The binder covers a largely helical surface of a tail assembly chaperone from Caudoviricetes, where aliphatic side chains form a hydrophobic patch bordered by loops and acidic groups.

Target sequence: MKNLVGKRVEKSVDFVGDQVVIRKLSVSEVMEVQKLVAEHGGVKEGDDPSNPMALVRGVIRLGVNGADELTDEDFDTFPIDELNTLVSAVLAFSGIGEEAAKEAEGN

Starting design, a 66-residue minibinder: SEESERRRLIEKIRALDRAIRTAERIIERNKGDSSKSSLNMYLTIQIIINRYKKKEAEEALAELEQ

Structure prediction before any mutation:
Amino acid sequence: MKNLVGKRVEKSVDFVGDQVVIRKLSVSEVMEVQKLVAEHGGVKEGDDPSNPMALVRGVIRLGVNGADELTDEDFDTFPIDELNTLVSAVLAFSGIGEEAAKEAEGN
Amino acid sequence: SEESERRRLIEKIRALDRAIRTAERIIERNKGDSSKSSLNMYLTIQIIINRYKKKEAEEALAELEQ
Repeated sequence: MKNLVGKRVEKSVDFVGDQVVIRKLSVSEVMEVQKLVAEHGGVKEGDDPSNPMALVRGVIRLGVNGADELTDEDFDTFPIDELNTLVSAVLAFSGIGEEAAKEAEGN
Repeated sequence: SEESERRRLIEKIRALDRAIRTAERIIERNKGDSSKSSLNMYLTIQIIINRYKKKEAEEALAELEQ
């Protein structure tokens, strides 16, 4: 069992016409996402959208190989739809977001 | 045409507004329910993304109206 500590579950996904490797988030990383949600989840209409993107960037930095090396300026070069697809893939791979599909159907 | 683009942007802004309000209502309804934590994380991210897209569309519309 101890020989598995630190082992990551990974898969490749498309991003900006190439491949990136995403990872299932660990228990501690899910807790970090919850902390980021608490810090940035109160964004109101009219707030500067660049500051709230810290949550999106934070999730990607946790769940995508090599993304922790990216600056905020690097992230700003990517299309918003590509970033949304990537962050959604990271969350879905960790079982976050399945409830959204059920909630949409149950309404 | 410029008129066609203005209509497209207005419709996009309205659709984004509807998506944001829907997500906000779901989060508020689920407030205090720990079993909905995963859903609320996802919806919070979608609100952020959609506000970003809405801001971009509003700026584009303002450029057309000068």

The binder's second helix supplies nearly all the initial contacts, laying M41, I45, I48 and I49 across the patch. Every structure and effect described here comes from computational prediction, with nothing measured.

## Candidate 1

L39F+M41H+I48T makes predicted binding far weaker. No reliable complex emerges. Binder L39 is peripheral, whereas M41 normally meets target V33, Q34, V37 and I96, and I48 meets target P52, M53 and L55. Polarity at these two mostly nonpolar sites is a plausible cause.

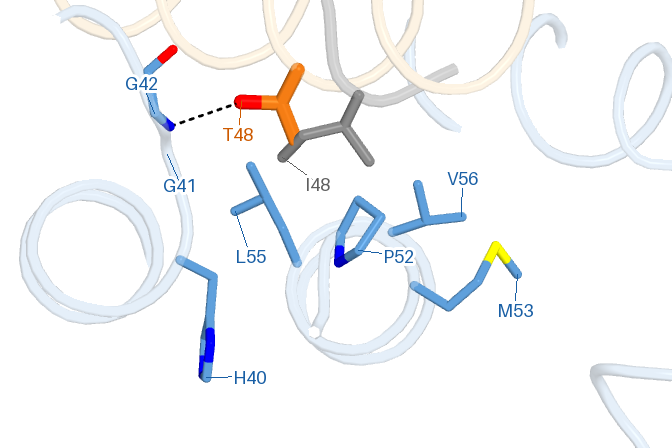
Binder I48T near target P52, M53 and L55, with the old side chain gray, the new one orange and target residues blue. These views use one predicted model apiece and draw its polar contacts as dashes; only those that persist from model to model count as bonds in the text.

## Candidate 2

The aromatic substitution K53Y in the binder weakens predicted binding. Tyrosine hydrogen-bonds to the backbone of target I80 and D81 but gives up the salt bridge to D81. Packing shifts elsewhere, suggesting that the ring is awkward to accommodate.

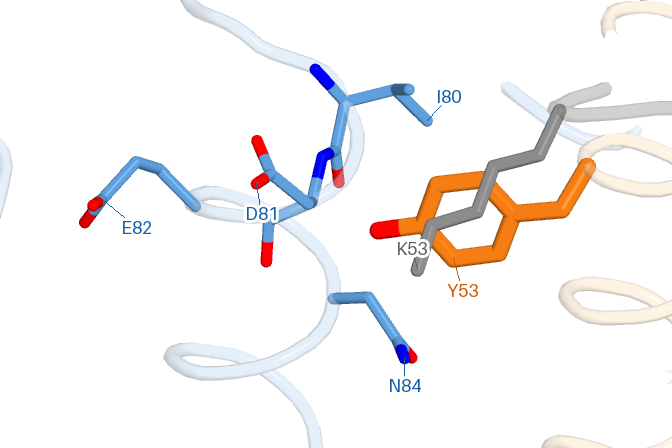
Binder K53Y beside target I80, D81 and N84.

## Candidate 3

Following K36G+I49M+R51F, modelled binding is reduced. Binder loop position 36 has no lasting contact either way, and M49 retains the isoleucine's partners. F51 loses the arginine's hold on target V43, K44 and E45, although that loss may not be the cause.

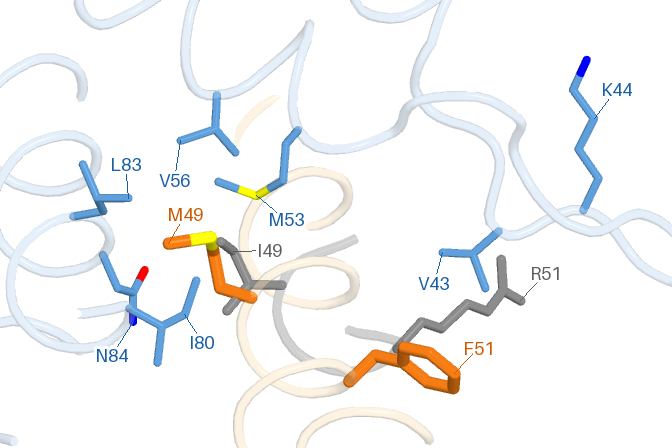
Binder I49M+R51F with target V43, K44, V56, I80 and N84.

## Candidate 4

If the binder takes on I49N, its engagement is expected to be severely impaired. The isoleucine rests against target V56, I80 and N84; with asparagine, the binder has no dependable placement. Burying an amide here probably costs more in desolvation than it recovers.

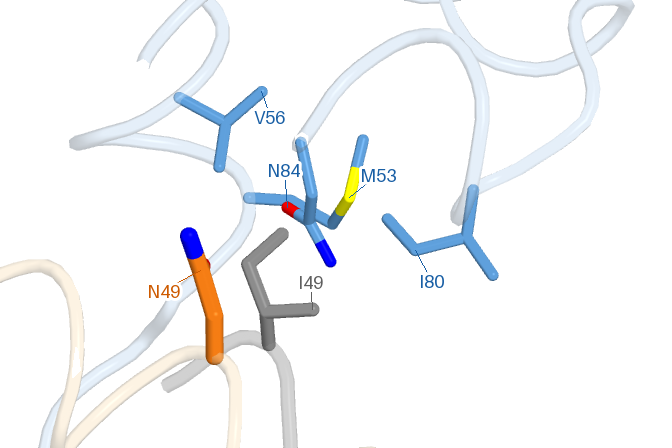
Binder I49N among target V56, I80 and N84.

## Candidate 5

R29Q+M41F+R51M makes computed binding much weaker. Binder R29, on the first helix, has no regular partner to lose. A rigid ring at 41 may crowd target V33 and Q34, and M51 cannot keep the hydrogen bond to target V43, but the structure is too uncertain to tell.

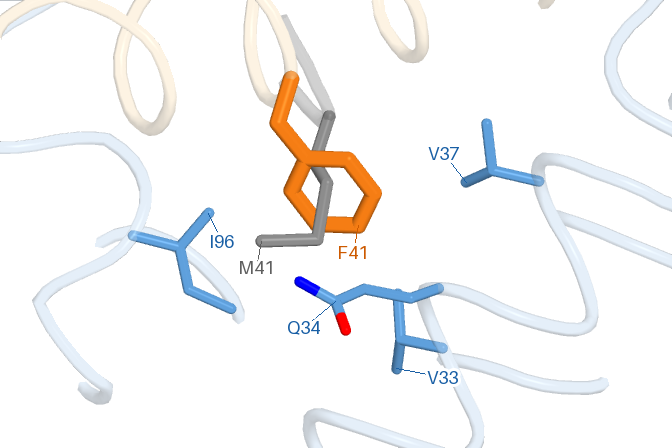
Binder M41F near target V33, Q34, V37 and I96.

## Candidate 6

The ring enlargement Y52W weakens modelled binding. Tryptophan still touches target M53 and I80, but the binder moves, and its S38 and Q46 lose hydrogen bonds to target G97 and N84. The extra bulk seems to displace the helix.

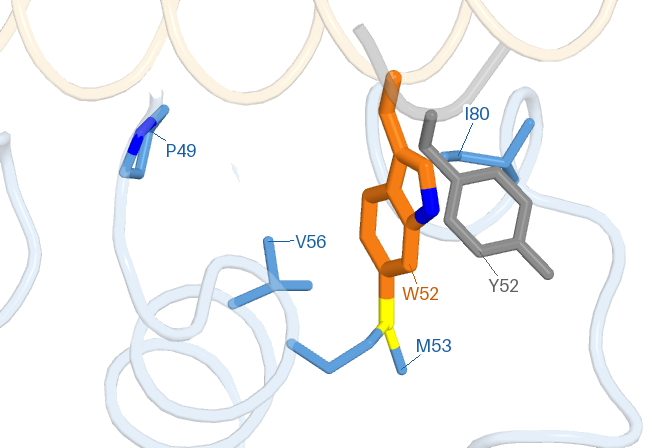
Binder Y52W beside target M53 and I80.

## Candidate 7

Following K53M, predicted binding is enhanced. Methionine forfeits the salt bridge but lies against target I80 and D81, while binder Y42 gains contact with target S88, L91 and I96. A flexible, neutral chain apparently suits this edge better than lysine or tyrosine. This becomes the working design.

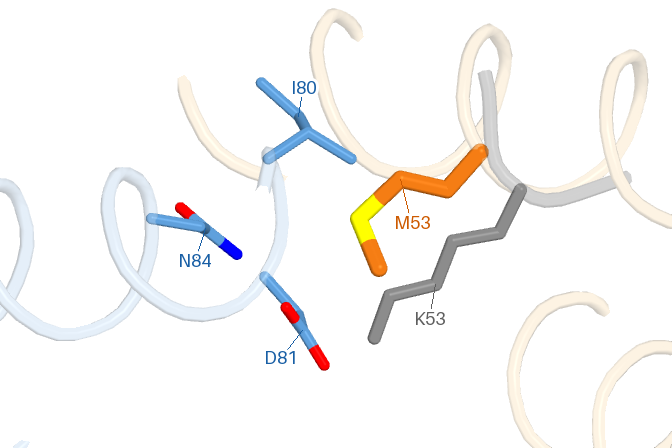
Binder K53M beside target I80, D81 and N84.

## Candidate 8

If the binder takes on Y42R+T44K+Y52L, engagement is predicted to be roughly preserved. Binder R42 hydrogen-bonds to the backbone of target I96, K44 keeps contact with target V37, and L52 covers target P52, M53 and I80. Lost hydrogen bonds from binder Q46 may offset the gains. The mutations are not kept.

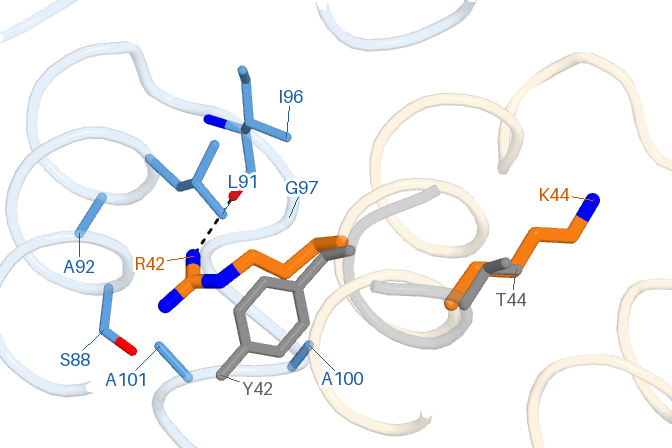
Binder Y42R+T44K with target L91, I96, G97 and A100.

## Candidate 9

R51S makes computed binding little different. Serine abandons the arginine's contacts with target V43 and P49, including a backbone hydrogen bond, so these probably contribute little. The working design retains R51.

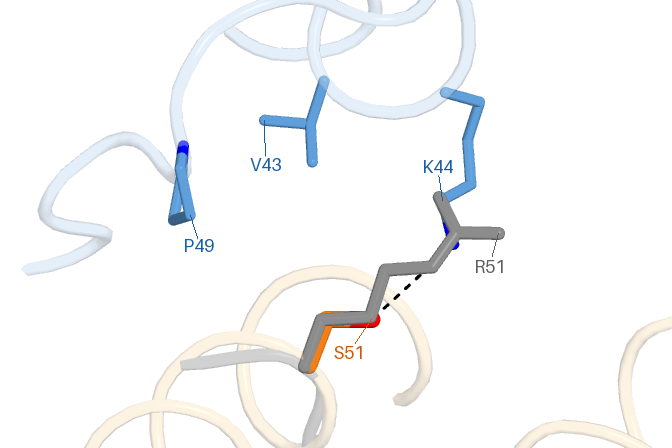
Binder R51S near target V43, K44 and P49.

## Candidate 10

The combination M41W+Y42M+I45Y greatly weakens predicted binding. No convincing arrangement remains. Large rings may not fit where binder M41 meets target V33 and I45 meets target V37 and L55; removing binder Y42 also threatens broad contact around target I96.

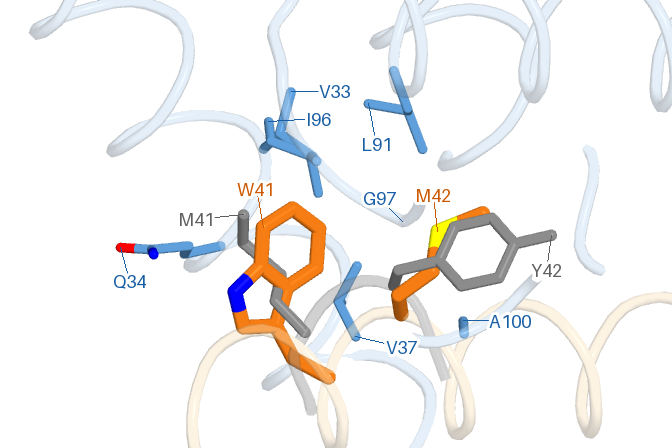
Binder M41W+Y42M with target V33, Q34, L91 and I96.

## Candidate 11

Following I27L+Q46F+I49V, modelled binding is sharply reduced. Binder position 27 stays out of contact, and F46 loses the hydrogen bonds to target N84 and S88. The shorter V49 no longer reaches target P52 or V56, which suggests an underfilled hydrophobic site.

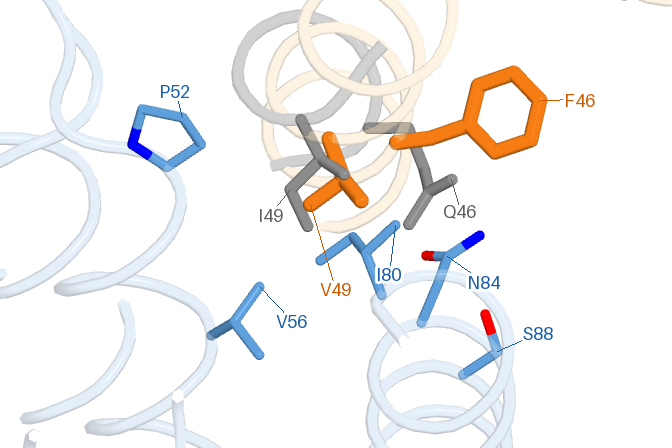
Binder Q46F+I49V with target P52, V56, N84 and S88.

## Candidate 12

If the binder takes on I48V+R51Y+Y52I, engagement is expected to stay about the same. Binder V48 keeps target L55, Y51 hydrogen-bonds to target D48, and I52 covers target P52, M53 and I80. Binder Q46 loses its hydrogen bonds, perhaps balancing the exchange. The working design is unchanged.

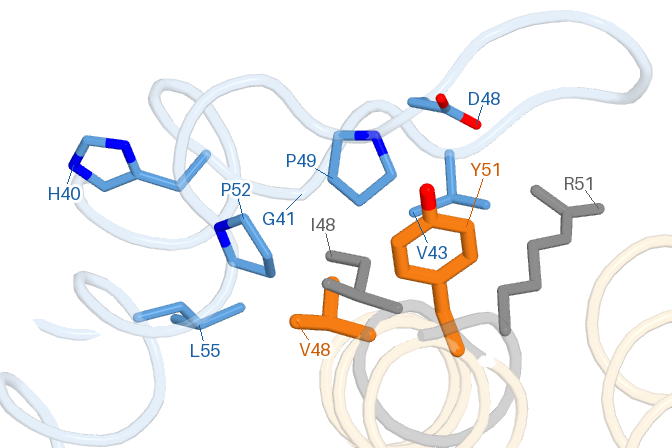
Binder I48V+R51Y near target D48, P49, P52 and L55.

## Candidate 13

I45W+K55I+E56M makes predicted binding far weaker. The binder cannot be placed with confidence. Its K55 and E56 normally sit at the rim, by target P49 and I80, so the likelier culprit is tryptophan overfilling the space beside target V37 and L55.

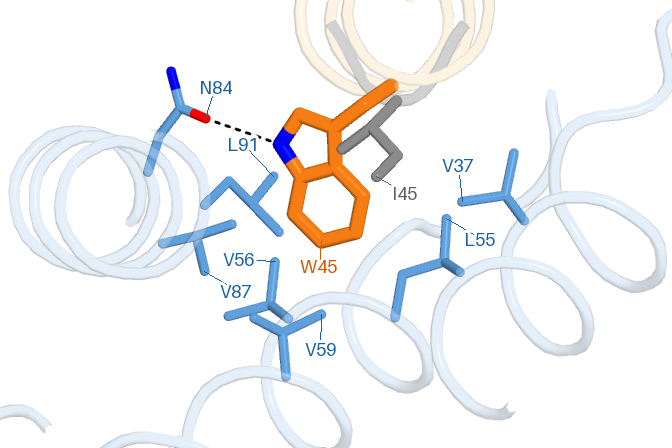
Binder I45W among target V37, L55, V87 and L91.

## Candidate 14

The second-helix changes Y42K+I48L+K55S weaken computed binding. Of the tyrosine's broad footprint, binder K42 keeps only target G97. Binder L48 leaves target L55 for G41 and V43, and S55 merely grazes target P49. Diminished packing could account for the decline.

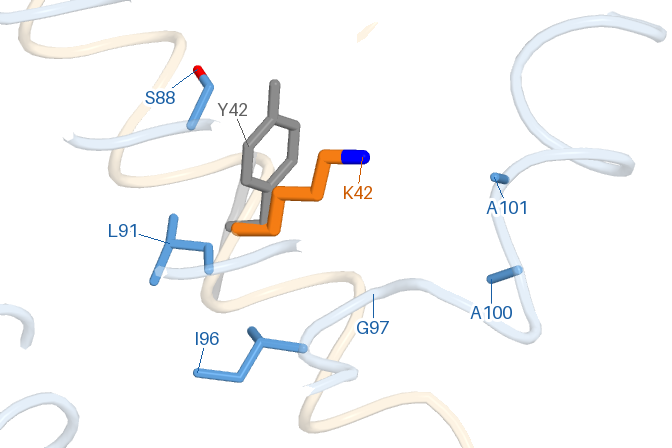
Binder Y42K near target L91, I96, G97 and A100.

## Candidate 15

Following T44P+I48L+Y52W, predicted binding is greatly reduced. Binder P44 still meets target V37, L48 again leaves target L55, and W52 lies along target S50, N51 and P52. These contacts hardly explain so large a drop; proline, lacking a backbone NH, may destabilize the helix.

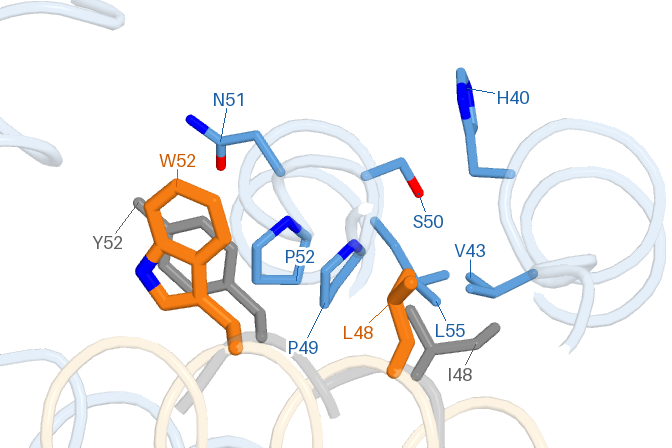
Binder I48L+Y52W near target S50, N51, P52 and L55.

## Candidate 16

If the binder takes on M41L+Y42R+Y52L, engagement is expected to be enhanced. The binder shifts, with L41 on target Q34 and I96, R42 hydrogen-bonded to the target I96 backbone, and L52 on target P52, M53 and I80. Binder K12 gains a salt bridge to target D81.

Candidate 8 shares Y42R+Y52L, so the advantage may come from leucine at 41 or from the absence of T44K. All three mutations enter the working design.

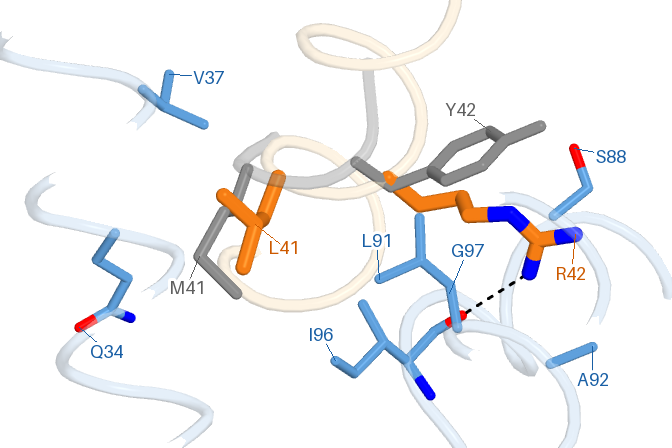
Binder M41L+Y42R with target Q34, L91, I96 and G97.

## Candidate 17

I26L+L39Y+M53E makes modelled binding weaker. Binder L26 reaches target E103 and A104, and Y39 hydrogen-bonds to target E103. However, binder E53 brings negative charge beside target D81, whose salt bridge with binder K12 disappears. Repulsion plausibly outweighs the gains.

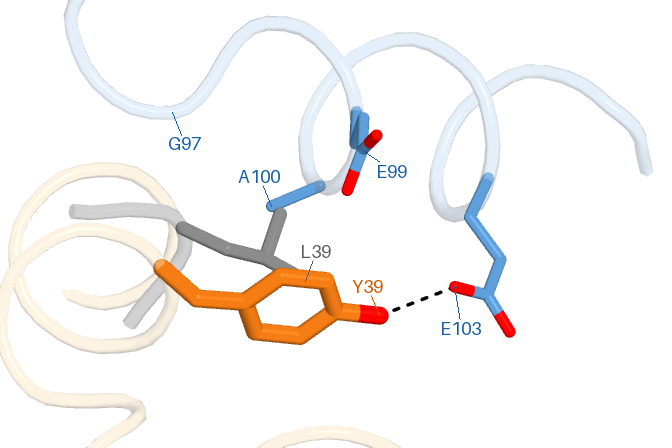
Binder L39Y beside target E99, A100 and E103.

## Candidate 18

The mixed charged and nonpolar substitutions L39D+T44K+Q46M strengthen predicted binding. Binder Q46 has no persistent partner in the working design, whereas M46 nestles against target A101, A104 and E105. Binder K44 firms up contact with target V37, D39 keeps target A100, and the first helix closes onto target E103 and A104.

Wider coverage of the target's terminal helix may explain the gain, though no mutation is isolated. All three are carried forward.

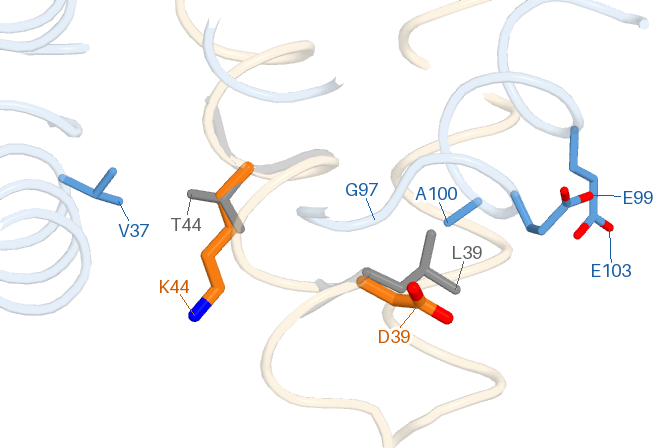
Binder L39D+T44K with target V37, E99 and A100.

## Candidate 19

Following S38W+M46L+L52F, computed binding is essentially unaltered. Binder W38 trades a hydrogen bond to target G97 for packing against target V30 and I96. Binder L46 loses target A104, and F52 keeps the leucine's partners. The changes appear to cancel and are not adopted.

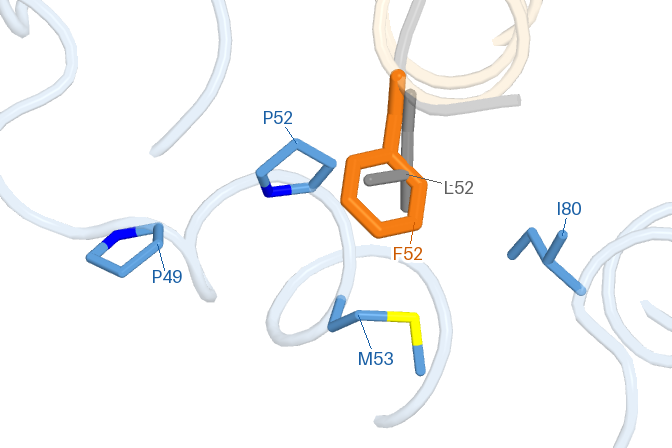
Binder L52F beside target P52, M53 and I80.

## The resulting design

The best design is candidate 18, which carries L39D+M41L+Y42R+T44K+Q46M+Y52L+K53M relative to the start. Its interface is confidently modelled, and its predicted binding is far stronger.

Final sequence: SEESERRRLIEKIRALDRAIRTAERIIERNKGDSSKSSDNLRLKIMIIINRLMKKEAEEALAELEQ

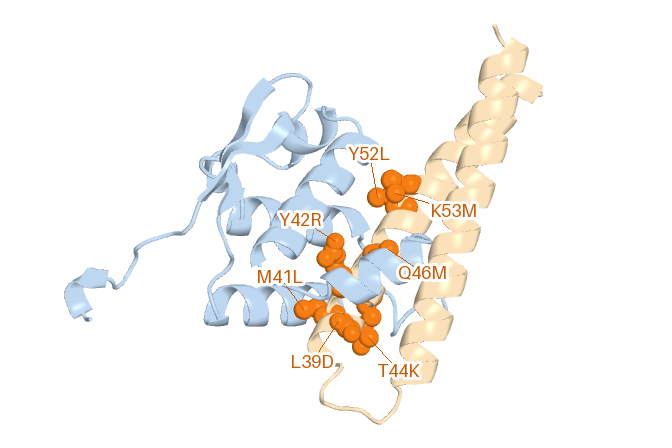
The whole final complex, with the target pale blue, the binder pale orange and side chains that differ from the start as orange spheres.

The predictions favor a helix with a closely fitted aliphatic face: L41 against target V33, Q34 and V37, I45 against target V37, L55 and L91, I48 against target P52 and L55, and I49 against target V56, N84 and V87. The evidence is most direct at binder position 49, where a polar substitution alone is very damaging.

Around this core, the favored binder has L52 and M53 by target I80, R42 bonded to the target I96 backbone, and M46 on target A101 and A104. Isoleucine and phenylalanine also appear acceptable at 52, and the contacts of binder R51 seem dispensable. Binder K12, R29 and R42 complement the acidic rim at target D81, E103 and E98, respectively.

In the binder, single mutations argue against asparagine at 49, tryptophan at 52 and tyrosine at 53. With less certainty, because the mutations come in groups, the predictions also disfavor rings at 41 or 45, lysine at 42, proline at 44, threonine or leucine at 48, valine at 49, and negative charge beside target D81.